# Designing a nanobody against a bacterial peptidyl-prolyl cis-trans isomerase

Target, a bacterial peptidyl-prolyl cis-trans isomerase: MPCTEKTGCRWITTSSASIDPAVITTSSGLQYVDLVVGLGVPVAAGQTVSVHYVGSRQNGDVFDTSLTRGTPFEFTLGQGHVIQGFDEGVVGMRVGGRRRLNIPADMAYAPNPPGGAPGGPLVFDVQLLKFW

Starting nanobody, numbered sequentially along its chain: QVQLVESGGALVQPGGSLRLSCAASGFTGSILLSRWYRQAPGKEREWVAGMVPLFDLISYEDSVKGRFTISRDDARNTVYLQMNSLKPEDTAVYYCNVESRRSYWGQGTQVTVSS

Folding the sequences together gives this model.
């Protein structure tokens, strides 16, 4: 049965007030929204993920993306191999999902980071391709 | 031999419209990231608009939201910037940036908004 107002489903509402994607704020201050909810089991800390991502400054200016490197980015969640906001923010995604992470400055790169990475708060759009 | 050829810059009255084009030739593969920047005399270059088609991501600098529209034509490898309701503050050289494996820049096209 497709989602309708009679079934109480949040995804399709033909005559109700507008529905916004739920913005989740974690205890660390990370905010995220699932733009597309994936399928299957959620990924957990300790697992290795394959993602595509687009990283931008708060104004929308893209500073980095895996797309132009020609391969998905792979890393193990919860191991500190990426900035804290990314490491925390991918946990709980499902395959095929797309999540927007609003990462506060203290969970991103340090101010004036080496290698030219942007300082300050960041936005990442992440698509989970697979995990193992 | 990748080349980006920009066109469409002109002198226009406030409130007017212009459409900038950025045609990529010699390009292998798909355009993955497209951006427009602008630089006014004596100012640093600033980002204006960008798109990442595979993520359905289009974004604009706050001062141009609602007035400018970035778009592309994949068959022609061309990126556009439609500029409406132009203001004197929009006067600048506009640069196209396109990325696939590498980042490529156009030569710039002058937009002047003046009575």
């Amino acid at each position: 049965m497709p989602c309708t107002e009679k079934t109480g489903c949040r995804w399709i509402t033909t005559s109700s007030a507008s529905i916004d994607p739920a913005v989740i704020t974690t205890s660390s201050g990370l905010q995220y929204v699932d733009l597309v909810v994936g399928l299957g089991v959620p990924v957990a800390a300790g697992q290795t993920v394959s993602v595509h991502y687009v990283g931008s400054r708060q104004n929308g200016d893209v500073f980095d993306t895996s797309l132009t490197r020609g391969t998905p980015f792979e890393f193990t969640l919860g191991q500190g191999h990426v900035i804290q906001g990314f490491d925390e923010g991918v946990v709980g995604m499902r395959v095929g999902g797309r999540r927007r992470l609003n990462i506060p400055a203290d969970m991103a790169y340090a101010p004036n980071p080496p290698g030219g990475a942007p300082g300050g708060p960041l936005v990442f759009d992440v698509q989970l391709l697979k995990f193992w | 031999q990748v080349q980006l050829v920009e066109s469409g810059g002109a002198l226009v009255q406030p409130g007017g419209s212009l459409r900038l084009s950025c045609a990529a030739s010699g390009f292998t593969g798909s355009i993955l990231l497209s951006r427009w920047y602008r630089q006014a005399p004596g100012k640093e270059r600033e980002w204006v608009a960008g798109m990442v088609p595979l993520f359905d991501l289009i974004s604009y600098e706050d001062s141009v939201k609602g007035r400018f529209t970035i778009s592309r034509d994949d068959a022609r490898n061309t990126v556009y910037l439609q500029m409406n309701s132009l203001k004197p503050e929009d006067t600048a050289v506009y640069y196209c940036n396109v990325e696939s494996r590498r980042s490529y820049w156009g030569q710039g096209t002058q937009v002047t908004v003046s009575s």

Every structure here is computed, and the effect of each swap is inferred from a prediction of the interface, not measured.

## 1. p.Leu32Ile

Binder Leu32, in CDR1, rests against the target's helical residues Leu67 and Thr68. What happens when isoleucine takes its place?

The modelled interaction gets stronger, and this design becomes the parent sequence. Ile32 touches the same residues, so the contacts alone do not explain the gain. Its branch sits closer to the backbone, which may give a snugger fit.

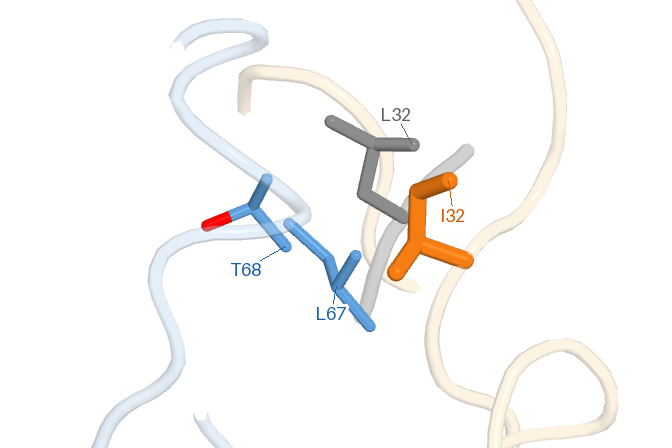
The p.Leu32Ile swap beside target Leu67 and Thr68, with the old side chain gray, the new one orange and target residues blue. These views use one predicted model apiece and draw its polar contacts as dashes; the discussion ignores those that don't recur across predictions.

## 2. p.Phe55Leu

In CDR2, binder Phe55 lies against target His52, Tyr53, Val54, Leu67, Arg98, Asp125, Val126 and Gln127, mostly strand residues. How does leucine fare here?

This design is expected to be a much weaker binder, and the prediction cannot place it reliably on the target. Leucine is hydrophobic too, but probably lacks the broad, flat face needed to cover this patch.

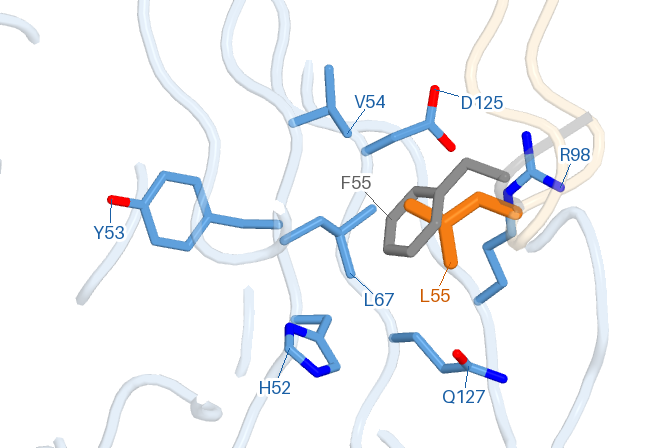
The p.Phe55Leu swap among target His52, Tyr53, Val54, Leu67, Arg98, Asp125 and Gln127.

## 3. p.Phe55Tyr

Tyrosine adds a hydroxyl to the ring that binder Phe55 sets against the target's strands and Leu67. What does that addition do?

The modelled interaction gets far weaker, with no dependable binding arrangement. The hydroxyl may lack room, or be buried without a hydrogen-bond partner.

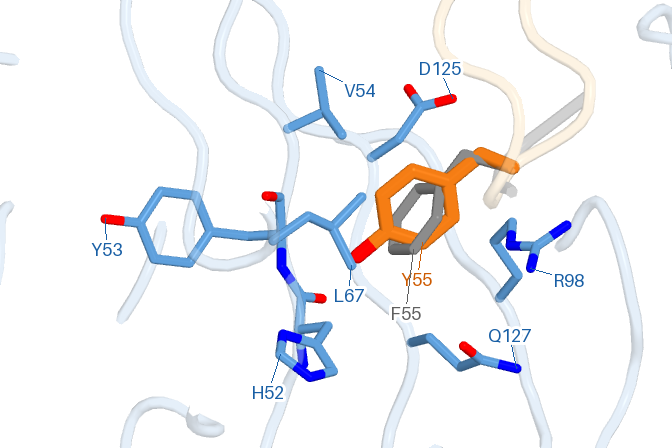
The p.Phe55Tyr variant laid onto the parent's pose, near target His52, Val54, Leu67 and Asp125.

## 4. p.Phe55Tyr + p.Arg101Asp

The same swap at the strand-facing Phe55 comes with a charge reversal at binder Arg101, a CDR3 residue that only grazes target Thr68 and Arg69. How does the pair behave?

Again a much weaker binder is expected, and its position is uncertain. An aspartate could in principle attract target Arg69, but it brings no rescue. Tyr55 alone already causes a large loss, so little can be concluded about Asp101.

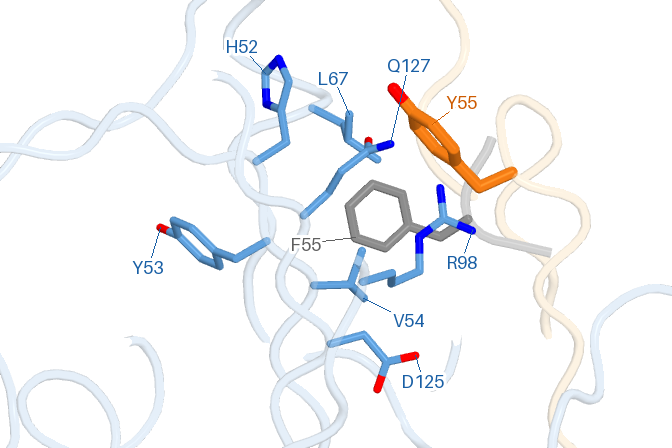
The p.Phe55Tyr swap of this design, laid onto the parent's pose near target His52, Val54, Leu67 and Arg98.

## 5. p.Leu33Val + p.Asp56Lys

Binder Leu33 in CDR1 touches the target's loop residue Val62, while binder Asp56 in CDR2 forms a salt bridge with target Arg98. What follows from shortening one and reversing the other's charge?

The modelled interaction weakens sharply, and no trustworthy complex emerges. Lysine could be repelled by Arg98, and valine may fall short of Val62. Either swap, or both, could be responsible.

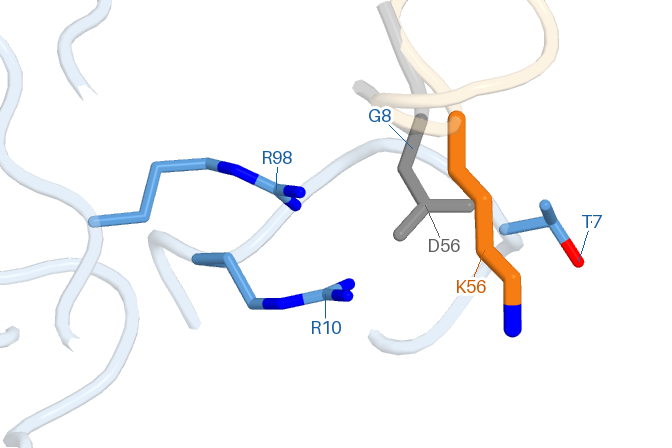
The p.Asp56Lys swap laid onto the parent's pose, with target Thr7, Gly8, Arg10 and Arg98.

## 6. p.Ser30Arg

Binder Ser30 in CDR1 has no consistent contact with the target. Does a long, positive side chain make a difference?

The modelled interaction is essentially unchanged, and the parent sequence stays. Arg30 finds no lasting partner either, which suggests this position lies outside the interface.

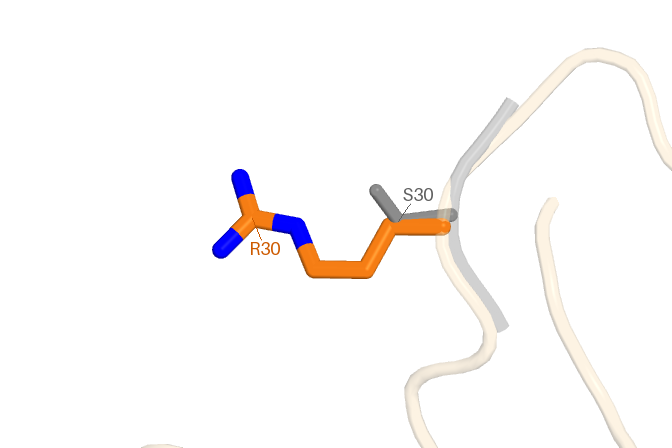
The p.Ser30Arg swap, with no target residue close enough to draw.

## 7. p.Leu57Tyr

Binder Leu57 in CDR2 leans on target Val54 and Asp125. What does a larger, aromatic residue do there?

Predicted binding stays about level, so the swap is not kept. Tyr57 still touches target Val54, trades Asp125 for Val62, and hydrogen-bonds to target Ser56 and the backbone of Gly60. The cost of stripping water from those polar groups may offset the new bonds.

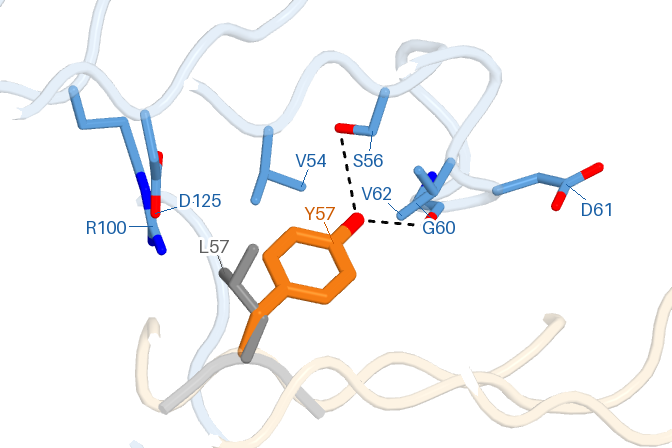
The p.Leu57Tyr swap near target Val54, Ser56, Gly60, Val62 and Asp125.

## 8. p.Phe55Pro

What if proline replaces binder Phe55, whose ring spans the target's surface from His52 to Gln127?

A far weaker binder is expected, with no settled placement on the target. Proline removes the aromatic surface and restricts the backbone, so it probably loses packing and may also distort CDR2.

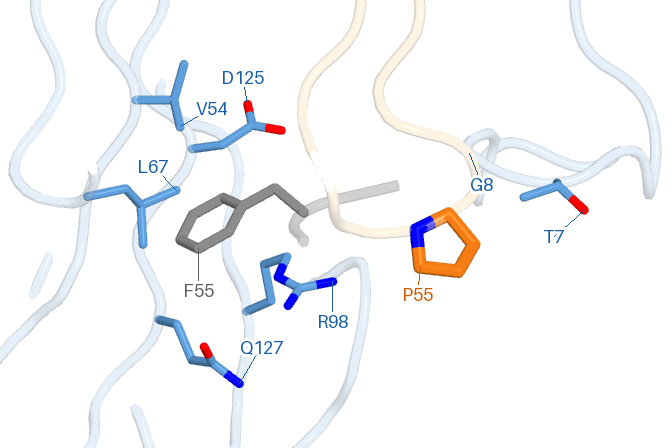
The p.Phe55Pro variant laid onto the parent's pose, near target Val54, Leu67, Arg98, Asp125 and Gln127.

## 9. p.Ile58Val + p.Ser100Ile

Binder Ile58 in CDR2 just brushes target Thr7, and binder Ser100 in CDR3 just brushes target Thr68. What comes of changing both?

The modelled interaction gets much weaker. Val58 has no stable contact, Ile100 still only skims Thr68, and the backbone hydrogen bond from binder Leu54 to target Arg98 disappears. That distant loss suggests a shift in the loops or the docking angle, though neither swap can be singled out.

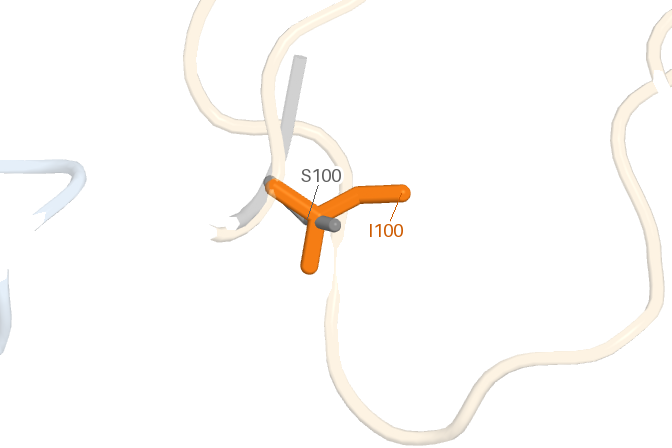
The p.Ser100Ile swap, with no target residue near enough to show.

## 10. p.Glu99Ser + p.Ser100Met

Binder Glu99 and Ser100, both in CDR3, make only glancing contact with target Thr68. How do serine and methionine compare?

This design is expected to be a weaker binder. Both new residues remain at the fringe of Thr68, so the contacts offer no explanation for the decline.

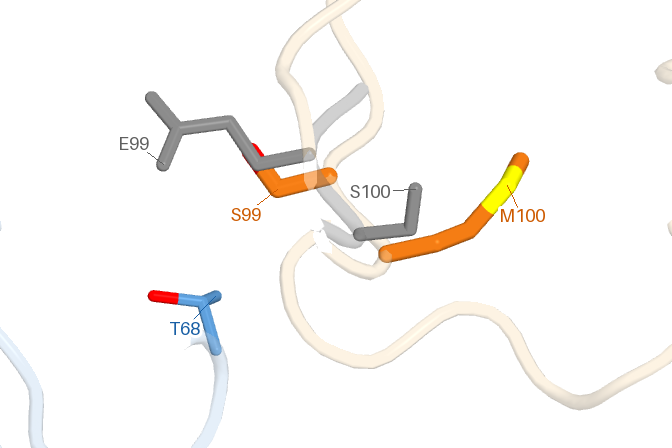
The p.Glu99Ser + p.Ser100Met swaps beside target Thr68.

## 11. p.Phe55Gln

Binder Phe55 covers target Val54, Leu67 and their neighbours, some of them polar. How does glutamine do in that setting?

The modelled interaction becomes far weaker, and the docking is unreliable. A flexible, polar amide probably cannot replace the ring's nonpolar packing, even with possible hydrogen-bond partners nearby.

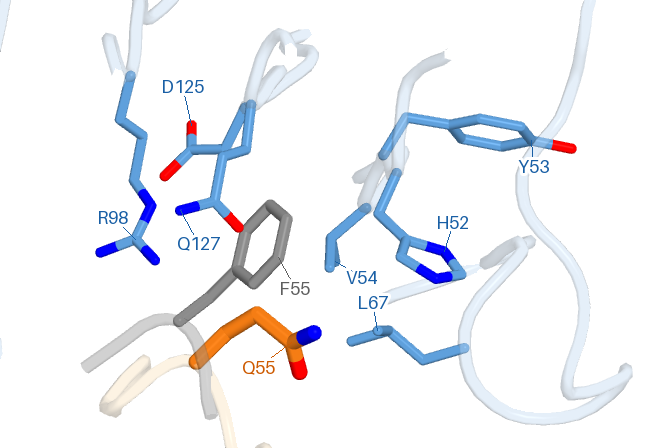
The p.Phe55Gln variant laid onto the parent's pose, near target His52, Val54, Leu67, Asp125 and Gln127.

## 12. p.Arg35Thr

Binder Arg35 in CDR1 reaches a target loop, forming a salt bridge with Asp61 and a hydrogen bond to the backbone of Val62. What is the effect of threonine?

A weaker binder is expected. Thr35 makes no lasting contact with the target, most likely because it has neither the reach nor the charge to engage that loop.

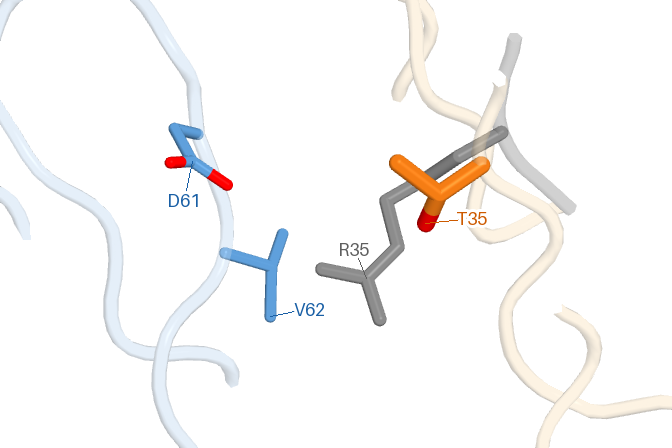
The p.Arg35Thr swap near target Asp61 and Val62.

## 13. p.Leu54Tyr + p.Leu57Arg

Binder Leu54 in CDR2 touches target Leu67 and hydrogen-bonds through its backbone to Arg98. Binder Leu57 lies against target Val54 and Asp125. What happens when both leucines go?

The modelled interaction gets stronger, and this design, which retains Ile32, becomes the parent sequence. Tyr54 keeps the old contacts, spreads onto target His52, Arg98 and Gln127, and hydrogen-bonds to Gln127. Arg57 forms a salt bridge with target Asp125 and a hydrogen bond with target Ser56, although it sits near the like-charged target Arg100.

Elsewhere, binder Arg35 loses its salt bridge to target Asp61, binder Val52 leaves target Val54, and binder Ser59 loses its hydrogen bond to target Gly60. A better grip on the strands seems to outweigh these losses, but the gain belongs to the pair of swaps.

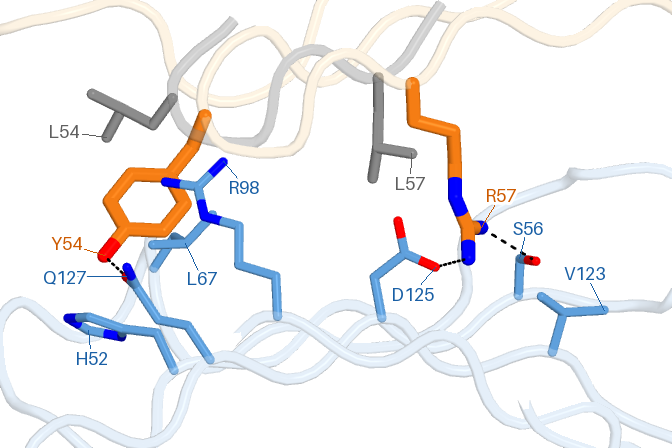
The p.Leu54Tyr + p.Leu57Arg swaps among target His52, Ser56, Leu67, Arg98, Asp125 and Gln127.

## 14. p.Phe55Tyr + p.Asp56Pro

In the new parent sequence, binder Phe55 still covers the target's strands and Leu67, while binder Asp56 only grazes Arg98. How do tyrosine and proline fare in this context?

The design is expected to bind much more weakly, and its placement is in doubt. This matches the earlier Tyr55 designs. Proline may also strain the loop, but its share cannot be separated.

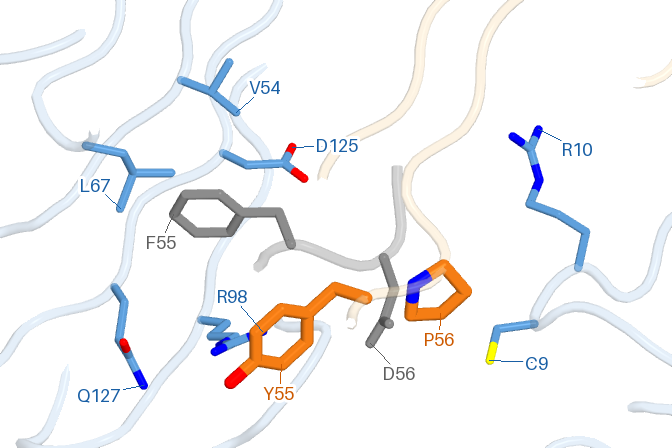
The p.Phe55Tyr + p.Asp56Pro variant laid onto the parent's pose, near target Val54, Leu67, Arg98 and Asp125.

## 15. p.Tyr54Lys

Binder Tyr54 lies against target His52, Leu67, Arg98 and Gln127, with hydrogen bonds to the last two. What does lysine do in its place?

The modelled interaction weakens greatly, leaving no convincing arrangement of the complex. Leucine and tyrosine both offer uncharged bulk here, whereas lysine probably packs less well and brings a positive charge close to target Arg98.

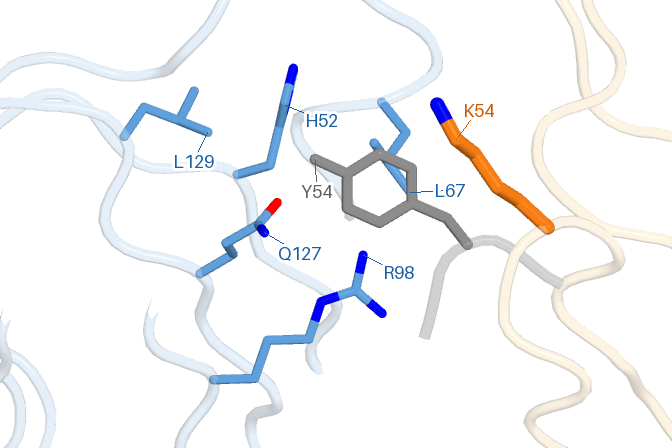
The p.Tyr54Lys variant laid onto the parent's pose, with target His52, Leu67, Arg98, Gln127 and Leu129.

## 16. p.Ile32Leu + p.Tyr54Lys

Binder Ile32, against target Leu67 and Thr68, returns to leucine, while lysine again replaces Tyr54 beside target His52, Leu67, Arg98 and Gln127. What does this combination give?

It too is expected to be a much weaker binder. Leu32 keeps the same partners and binder Val52 regains target Val54, but Lys54 touches only Leu67 and loses the hydrogen bonds. Since Lys54 alone causes a large loss, it is the likely main cause here.

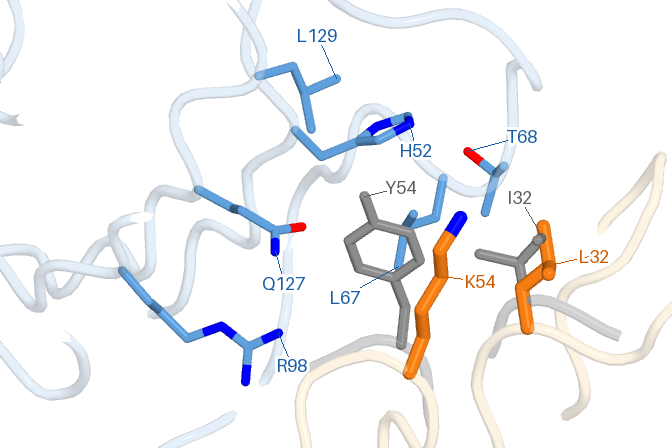
The p.Ile32Leu + p.Tyr54Lys swaps near target His52, Leu67, Thr68, Arg98 and Gln127.

## The best design and what this target wants

Design 13 is the best overall, carrying p.Leu32Ile + p.Leu54Tyr + p.Leu57Arg. Its interface is predicted with confidence, and it is expected to be a much stronger binder than the starting nanobody.

Final sequence: QVQLVESGGALVQPGGSLRLSCAASGFTGSIILSRWYRQAPGKEREWVAGMVPYFDRISYEDSVKGRFTISRDDARNTVYLQMNSLKPEDTAVYYCNVESRRSYWGQGTQVTVSS

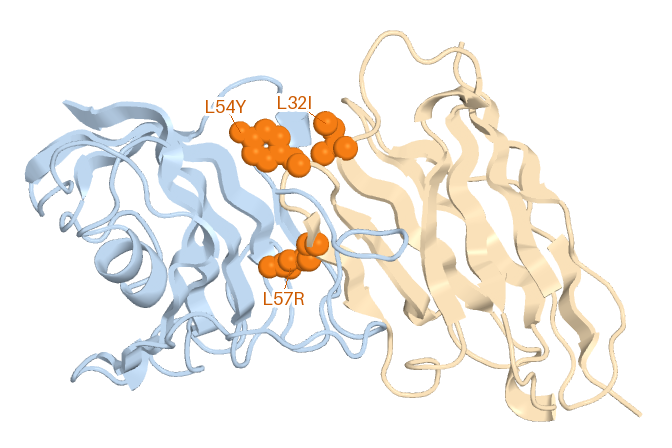
The whole final complex, with the target pale blue, the binder pale orange and the side chains that differ from the start as orange spheres.

The predictions favor an interface built on CDR2, with phenylalanine at binder position 55 covering the target's strands and Leu67. Beside it they favor Tyr54, reaching target His52 and Gln127, together with Arg57, facing target Asp125 and Ser56.

Around this core, they favor isoleucine over leucine at binder position 32, against target Leu67 and Thr68. Binder Leu33, Trp47 and Ser59 cover the target loop from Asn59 to Val62, though none is tested alone. Binder Arg35 is preferred to threonine in the earlier parent, but is no longer a main contact in the final complex.

The predictions argue against replacing binder Phe55, even with tyrosine, and against lysine at binder position 54, near target Arg98. They also counsel caution at binder positions 56, 58 and 99 to 101, where every design with a swap is modelled as weaker, though always with another swap alongside.